# A minibinder for a phosphoglycerate mutase-like protein from Pleosporineae

Target: MAPLIHILRHGEAHHNTHANHPYRDPPLTKAGHYTTKHKHLPFDPDLILISPLTRTIQTALNMFPFLSSQPSPVPAHIWPSLRETHTTMRRGVGEYEEESEGEAVARAERVRRRVMELVEEGGYENVVLVTHSGFKGYLVKGRRFGLAEVRTYRVASQEAEEEEEGVRWGVDFETGVERDYGPTVWVGKR

Starting binder: QFDEDFIFDSEEAKEALAEFLQEVQKMLEEAEEIKNEEEYEKKMFEIEKEVEELLEAYMEFLEKQR

Co-folded model of the target and the binder:
Amino acid sequence: MAPLIHILRHGEAHHNTHANHPYRDPPLTKAGHYTTKHKHLPFDPDLILISPLTRTIQTALNMFPFLSSQPSPVPAHIWPSLRETHTTMRRGVGEYEEESEGEAVARAERVRRRVMELVEEGGYENVVLVTHSGFKGYLVKGRRFGLAEVRTYRVASQEAEEEEEGVRWGVDFETGVERDYGPTVWVGKR
Amino acid sequence: QFDEDFIFDSEEAKEALAEFLQEVQKMLEEAEEIKNEEEYEKKMFEIEKEVEELLEAYMEFLEKQR
């Protein structure tokens, strides 16, 4: 069976509702917790990769509570490269420098390549990436994700990649600017 | 940079992740029992700070495993 990549935007967090929130790393709101605790997926994940921000960790725990079991039935990793665009906070080692457009593009390409490697090495069929609206715009083409929304993608075949050579991937929904995503391609599930 | 893309999959790394997630889950369960909205939001602020500290400790542990 061909592997599927499921991209999940975190649930509602305080920065989504309040400009003057007091948080350096905004956690989920009460509504965000409720929504993510009641979200059900029509597939069983076999690998879960989680952005290191509080709101994405909380989302993952709410949607996949088995992750706190020892042993967990599904492997998971906290993966710093899944962090939101324009995040200056750095987990474990201080602060990130402000990220340029080109750096975000490169980070997204590294993420796509690393996921392809993991899938090839581990034979995973349903990989979940718990991440953010802004960074998602660098990973895949399409409209902005809603809060707690999941969308499913497949890894393009080498022949499909060649056929898609002239296709521009991703759209900044606020500016409408398309990005050149480079050679690694994820396409929407049909 | 190295650290961002390295996936730790040793048994020690898996146990450390599980412990981190268990501590976060416990804090979330405690917060869920809070009925007063103001107390809940105060607890969530404390949880954000605790998660930051726990995550930093977890990441430092992983760096020592390299």

All structures and binding outcomes described here are computed, and none has been measured experimentally.

## L17P/Q25H/F45M

If the binder takes on L17P/Q25H/F45M, its engagement with the target will likely be preserved. In helix 1, Pro17 keeps the target's Ala76 but gives up Ile78, while His25 settles against the target's Leu61 and Ser68. In helix 2, Met45 retains the target's Pro22 but loses Tyr23. Gains and losses may cancel, and the starting binder remains the working design.

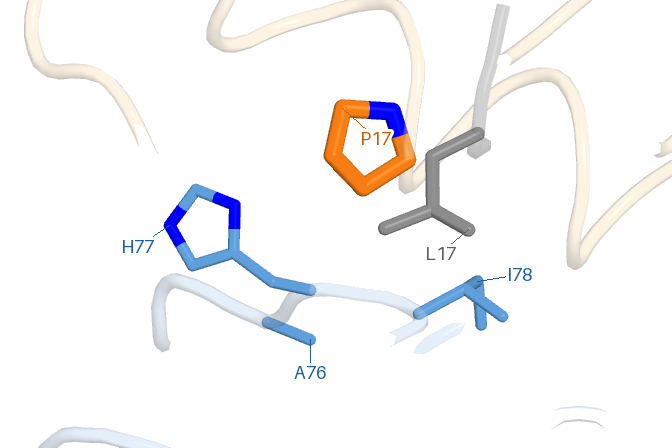
L17P near Ala76, His77 and Ile78, with the old side chain gray, the new one orange and target residues blue. Throughout, dashed lines are the polar contacts of just the one model drawn; the description keeps to bonds found in a majority of the models.

## F8W/D9F/F20M

Grafting F8W/D9F/F20M onto the working design is predicted to loosen its grip. In the N-terminal loop, Trp8 rests against the target's His77 without the former backbone hydrogen bond, and Phe9 reaches the target's Leu47 and Leu118. In helix 1, Met20 keeps the target's Ile78 but loses Ile57. The new hydrophobic contacts apparently fail to repay these losses, and the mutant is set aside.

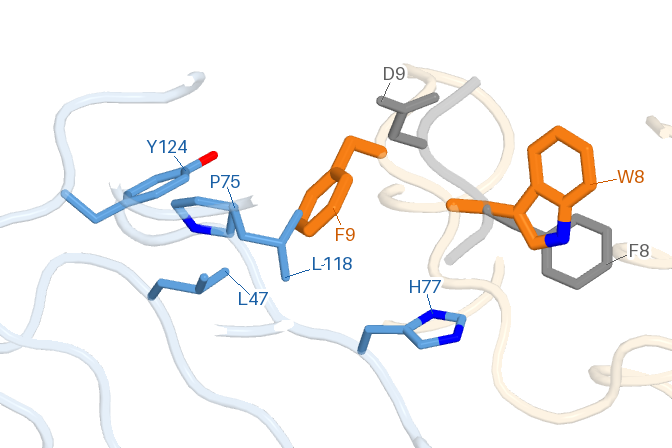
F8W and D9F near the target's Leu47, His77 and Leu118.

## E4Y/F8Q/E52Q

The predicted effect of E4Y/F8Q/E52Q on engagement is negligible. Tyr4 gives up salt bridges to the target's Arg83 and Arg110, but forms backbone hydrogen bonds to Trp79 and Ser81. Gln8 only grazes the target's His77. In helix 2, Gln52 trades a salt bridge with the target's Arg24 for hydrogen bonds to Asp25 and Thr54. Neutral polar contacts seem able to replace charged ones here. The working design stands.

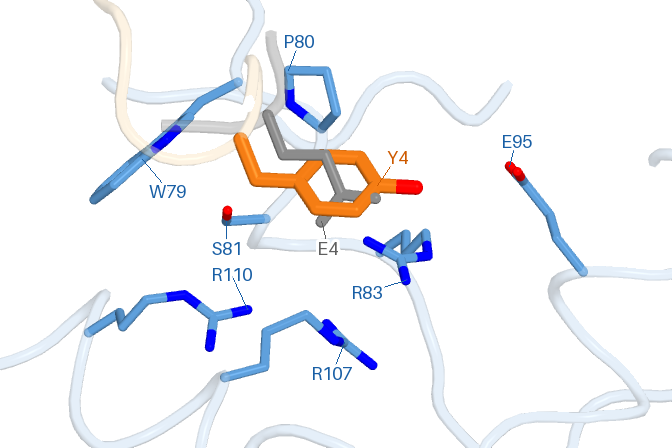
E4Y near the target's Trp79, Ser81, Arg83 and Arg110.

## Q25K/E41R

The Q25K/E41R mutant matches the working design in predicted affinity. The long side chains of Lys25 and Arg41 lie against the target, the first at Leu61 and the second at Pro22 and Tyr23. However, the binder's Val24 loses the target's Leu61, and its Glu32 loses a salt bridge to Lys37. Neither mutation is retained.

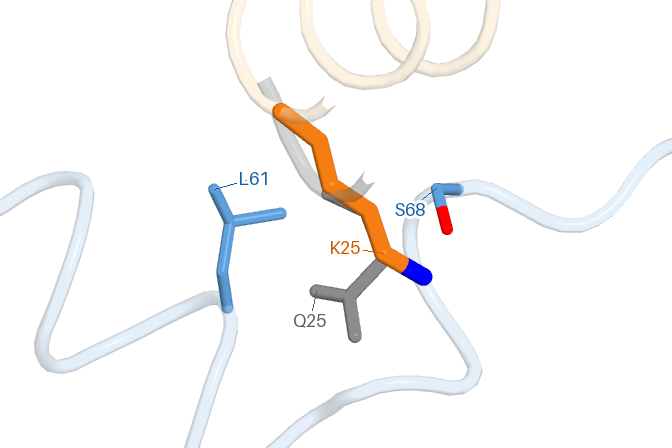
Q25K beside the target's Leu61 and Ser68.

## L21F/Q25L

When L21F/Q25L is introduced, predicted binding holds steady. The binder's Leu21, in helix 1, normally sits against the target's Leu61, Leu67 and Ser68. Phe21 keeps these and extends to Ile50 and Ile78, while Leu25 stays peripheral. The patch seems to have room for an aromatic ring without rewarding it, and the working design is unchanged.

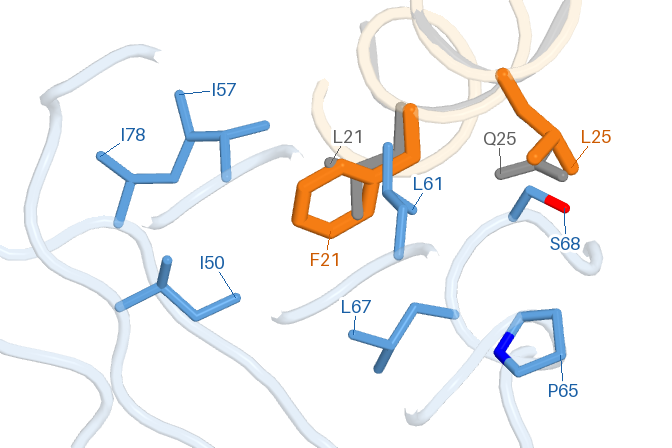
L21F and Q25L near the target's Ile50, Leu61, Leu67, Ser68 and Ile78.

## Q25R/V51L

With Q25R/V51L, engagement will likely be preserved. Arg25 hydrogen-bonds to the target's Ser68, and the longer Leu51 in helix 2 makes fuller contact with the target's Thr54. Binder position 25 has now accepted His, Lys, Leu and Arg, which suggests a permissive site at the rim. Neither mutation is carried forward.

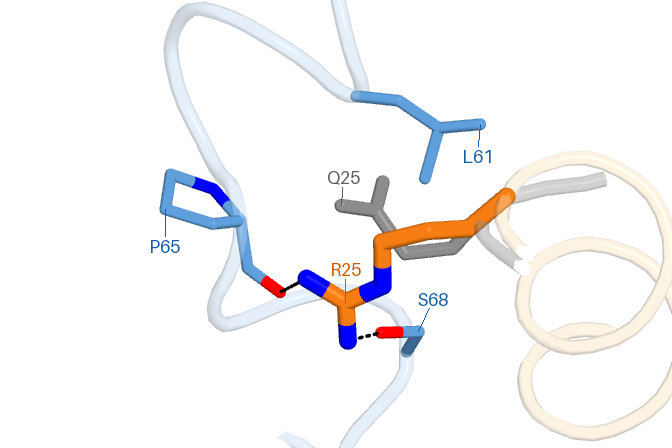
Q25R near the target's Leu61, Pro65 and Ser68.

## F8Q/Y40W/E56Q

Adding F8Q/Y40W/E56Q is predicted to improve the binder's grip. Near the start of helix 2, Trp40 spans the target's Thr29 and Lys30, where tyrosine reached only Lys30. The binder's neighboring Glu41 gains a hydrogen bond to the target's Tyr23. Gln8 keeps the backbone bond to the target's His77, and Gln56 lets go of Gly92.

The broader indole ring is a plausible source of the gain, though no mutant isolates it. This becomes the working design.

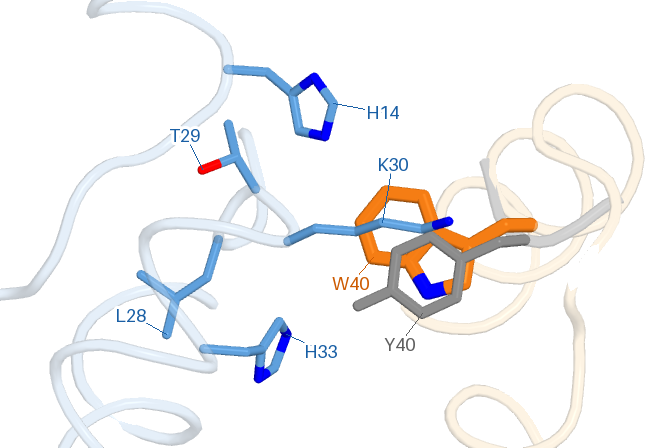
Y40W near the target's Thr29, Lys30 and His33.

## V24L/M44I

For V24L/M44I, modelled engagement falls below that of the working design. Leu24 still meets the target's Leu61, and Ile44 still meets Pro27. Yet the binder's Leu21 loses Leu61, and its Glu41 loses the bond to Tyr23. The larger leucine may crowd its neighbor, or the branched isoleucine may fit less well than flexible methionine. Both are dropped.

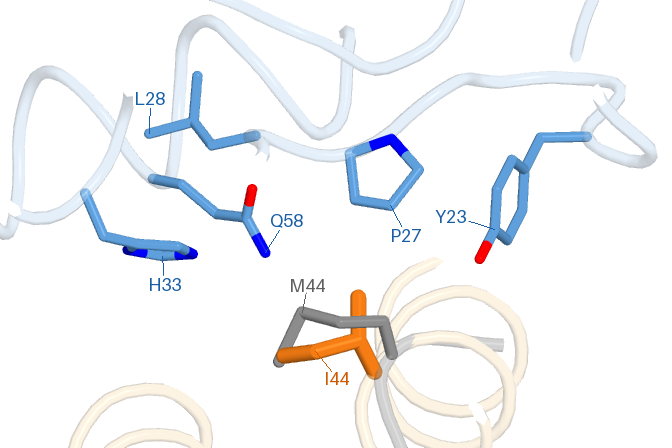
M44I near the target's Tyr23, Pro27 and Leu28.

## E15I/I34A/E41A

The E15I/I34A/E41A mutant shows a large loss of predicted affinity. Ala41 cannot hydrogen-bond to the target's Tyr23. Ile15 only brushes the target's Gln70, as glutamate did, and Ala34 loses a marginal contact with Lys30. These modest changes do not fully explain the drop. Ile34, in the loop between the helices, may support the binder's own fold. The mutant is discarded.

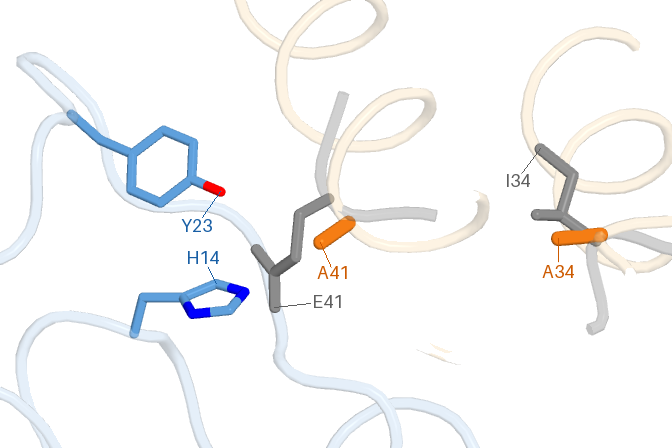
E41A and I34A, with the target's His14 and Tyr23.

## E15K/L21E/L28R

When E15K/L21E/L28R enters the working design, predicted binding declines sharply. The complex cannot be modelled reliably, so the new contacts are unknown. The binder's Leu21 had faced the target's Leu61 and Leu67, and its Leu28 had faced His33 and Gln58, while position 15 was peripheral. Burying charges in place of those leucines would probably be costly. None of the mutations is kept.

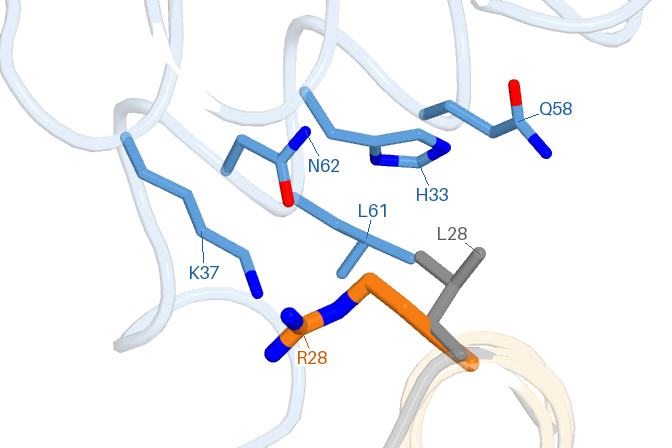
L28R laid onto the earlier design's pose, near the target's His33, Lys37, Gln58 and Leu61.

## L21V/L55Y

If the binder takes on L21V/L55Y, engagement will likely be severely impaired. The shorter Val21 no longer reaches the target's Leu67, and the binder's Val24 slips off Leu61. In helix 2, Tyr55 keeps the target's Pro52 and adds Ile78 and Arg91. An underfilled hydrophobic patch could explain the loss, although the bulky tyrosine may also disturb the fit. The working design stays.

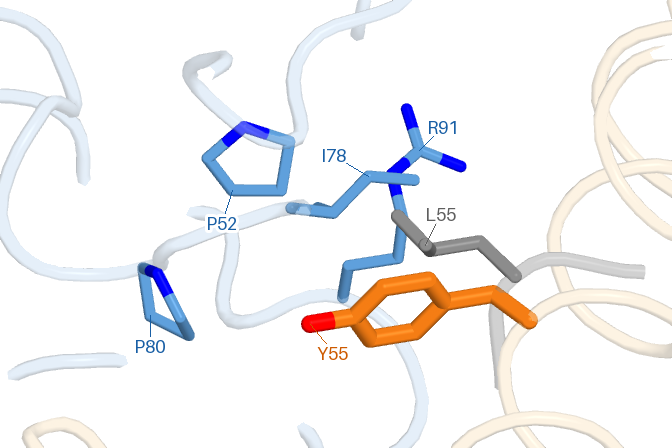
L55Y among the target's Pro52, Ile78, Pro80 and Arg91.

## E4D/L21K/E48F

Grafting on E4D/L21K/E48F is expected to loosen the grip greatly. No dependable binding mode emerges. Lys21 would bring a charge to the target's Leu61 and Leu67, echoing the earlier glutamate. Phe48 would remove hydrogen bonds to the backbone of the target's Arg24 and Asp25, and Asp4 would shorten the reach toward its arginines. Their effects cannot be separated, and all are dropped.

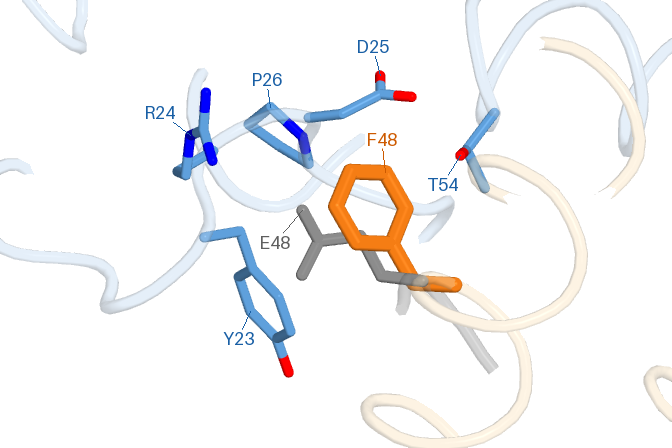
E48F laid onto the earlier design's pose, near the target's Tyr23, Arg24, Asp25 and Thr54.

## A18N/V24S

Under A18N/V24S, computed engagement is greatly reduced. Asn18 exchanges alanine's contact with the target's Gln70 for hydrogen bonds to the backbone of Leu67 and Ser69. The small, polar Ser24 nearly loses the target's Leu61. The new bonds may not make up for lost hydrophobic contact, and both residues favor helices only weakly. The mutant is not adopted.

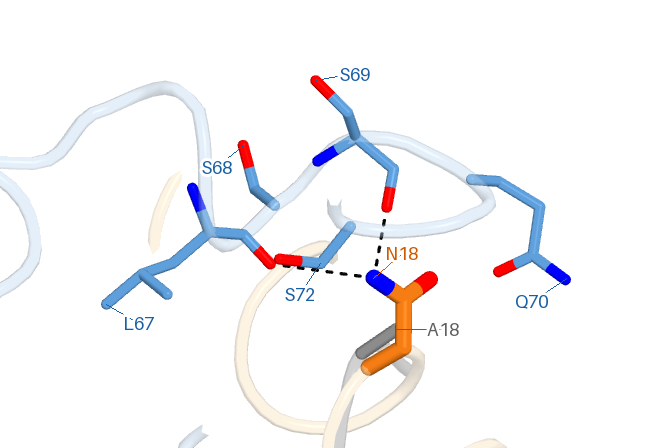
A18N beside the target's Leu67, Ser68, Ser69 and Gln70.

## E4Y/D5P

The E4Y/D5P mutant comes out level in predicted affinity. Neither new residue holds a lasting contact, so their predecessors' bonds to the target's Trp79, Ser81, Arg83 and Arg110 disappear. The binder's Asp3 steps in, hydrogen-bonding to Ser81 and pairing with both arginines. The loop appears flexible enough to offer another carboxylate. The working design is retained.

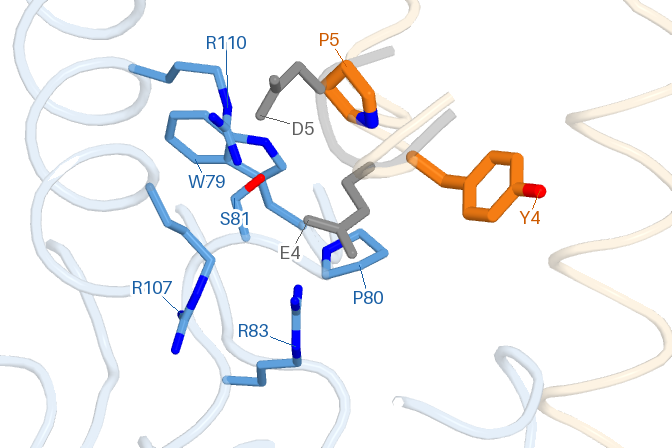
E4Y and D5P near the target's Trp79, Ser81, Arg83 and Arg110.

## K14S/L21I

When K14S/L21I is introduced, predicted binding falls steeply. Ser14 loses only a faint contact with the target's Gln70, and Ile21 meets the same target residues as leucine. Farther away, the binder's Trp40 shifts from the target's Thr29 and Lys30 to His14, and Gln8 loses its bond to His77.

Local contacts do not explain this result. Isoleucine, like valine, branches close to the backbone and may alter how helix 1 sits, though Ser14 could also weaken that helix. Neither mutation is kept.

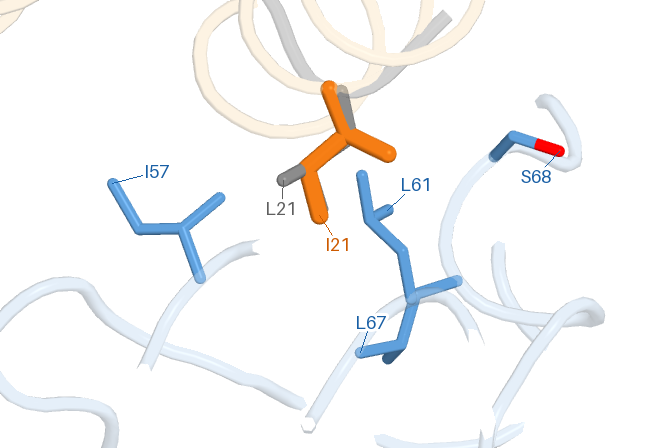
L21I against the target's Ile57, Leu61, Leu67 and Ser68.

## E32D/E48A

With E32D/E48A, engagement will likely be enhanced. At the end of helix 1, Asp32 keeps the salt bridge to the target's Lys37 and adds a hydrogen bond to His33. Ala48 gives up glutamate's contacts with the target's Tyr23, Arg24 and Asp25, and lies against Pro27 and Thr54 instead. The binder's Trp40 also gains the target's His33, although the N-terminal loop loses some salt bridges.

A small residue at position 48 may let helix 2 sit closer and removes a negative charge near the target's Asp25, but either mutation could supply the gain. Both are carried forward.

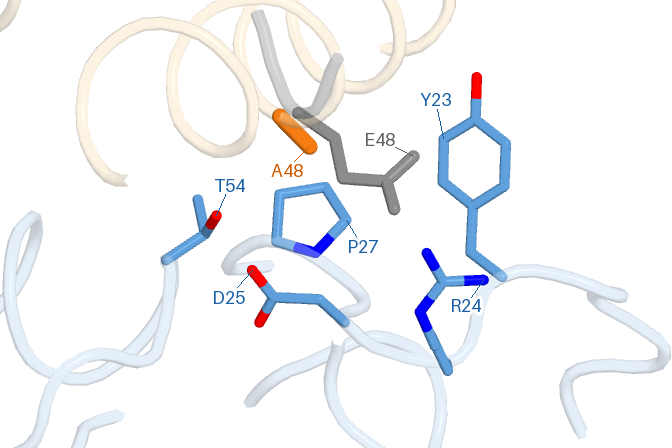
E48A near the target's Tyr23, Asp25, Pro27 and Thr54.

## The final design

The best design overall carries F8Q/E32D/Y40W/E48A/E56Q and is predicted to bind better than the starting binder, with a confidently modelled interface.

Final binder: QFDEDFIQDSEEAKEALAEFLQEVQKMLEEADEIKNEEEWEKKMFEIAKEVEELLQAYMEFLEKQR

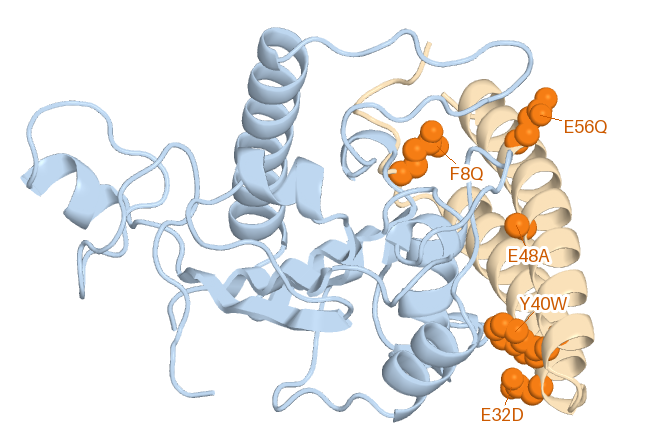
The final complex, with the target pale blue, the binder pale orange and side chains that differ from the start as orange spheres.

## What this target wants from a binder

The predictions favor a hydrophobic face on helix 1, with the binder's Leu17, Phe20, Leu21, Val24 and Leu28 covering the target's Ile57, Leu61, Leu67 and Ile78. Position 21 appears the most demanding. It accepts Leu or Phe, whereas every mutant with Val, Ile, Glu or Lys there fares far worse, though always alongside other mutations. Position 24 does best as valine.

On helix 2, the favored combination is a broad aromatic residue at position 40 against the target's Thr29, Lys30 and His33, methionine at 44 over Pro27, and a small residue at 48 beside Thr54. The binder's Leu55, Tyr58 and Met59 extend the nonpolar surface to the target's Pro52, Ile78 and Pro80, and Ile7 covers Trp79 and Leu118.

Around this core, the models favor a short acidic side chain at position 32 facing the target's His33 and Lys37, and an acidic residue in the N-terminal loop near Arg110. Position 25 tolerates varied chemistry. The predictions argue against charged or polar substitutions in the hydrophobic face, and against adding bulk merely to make more contacts.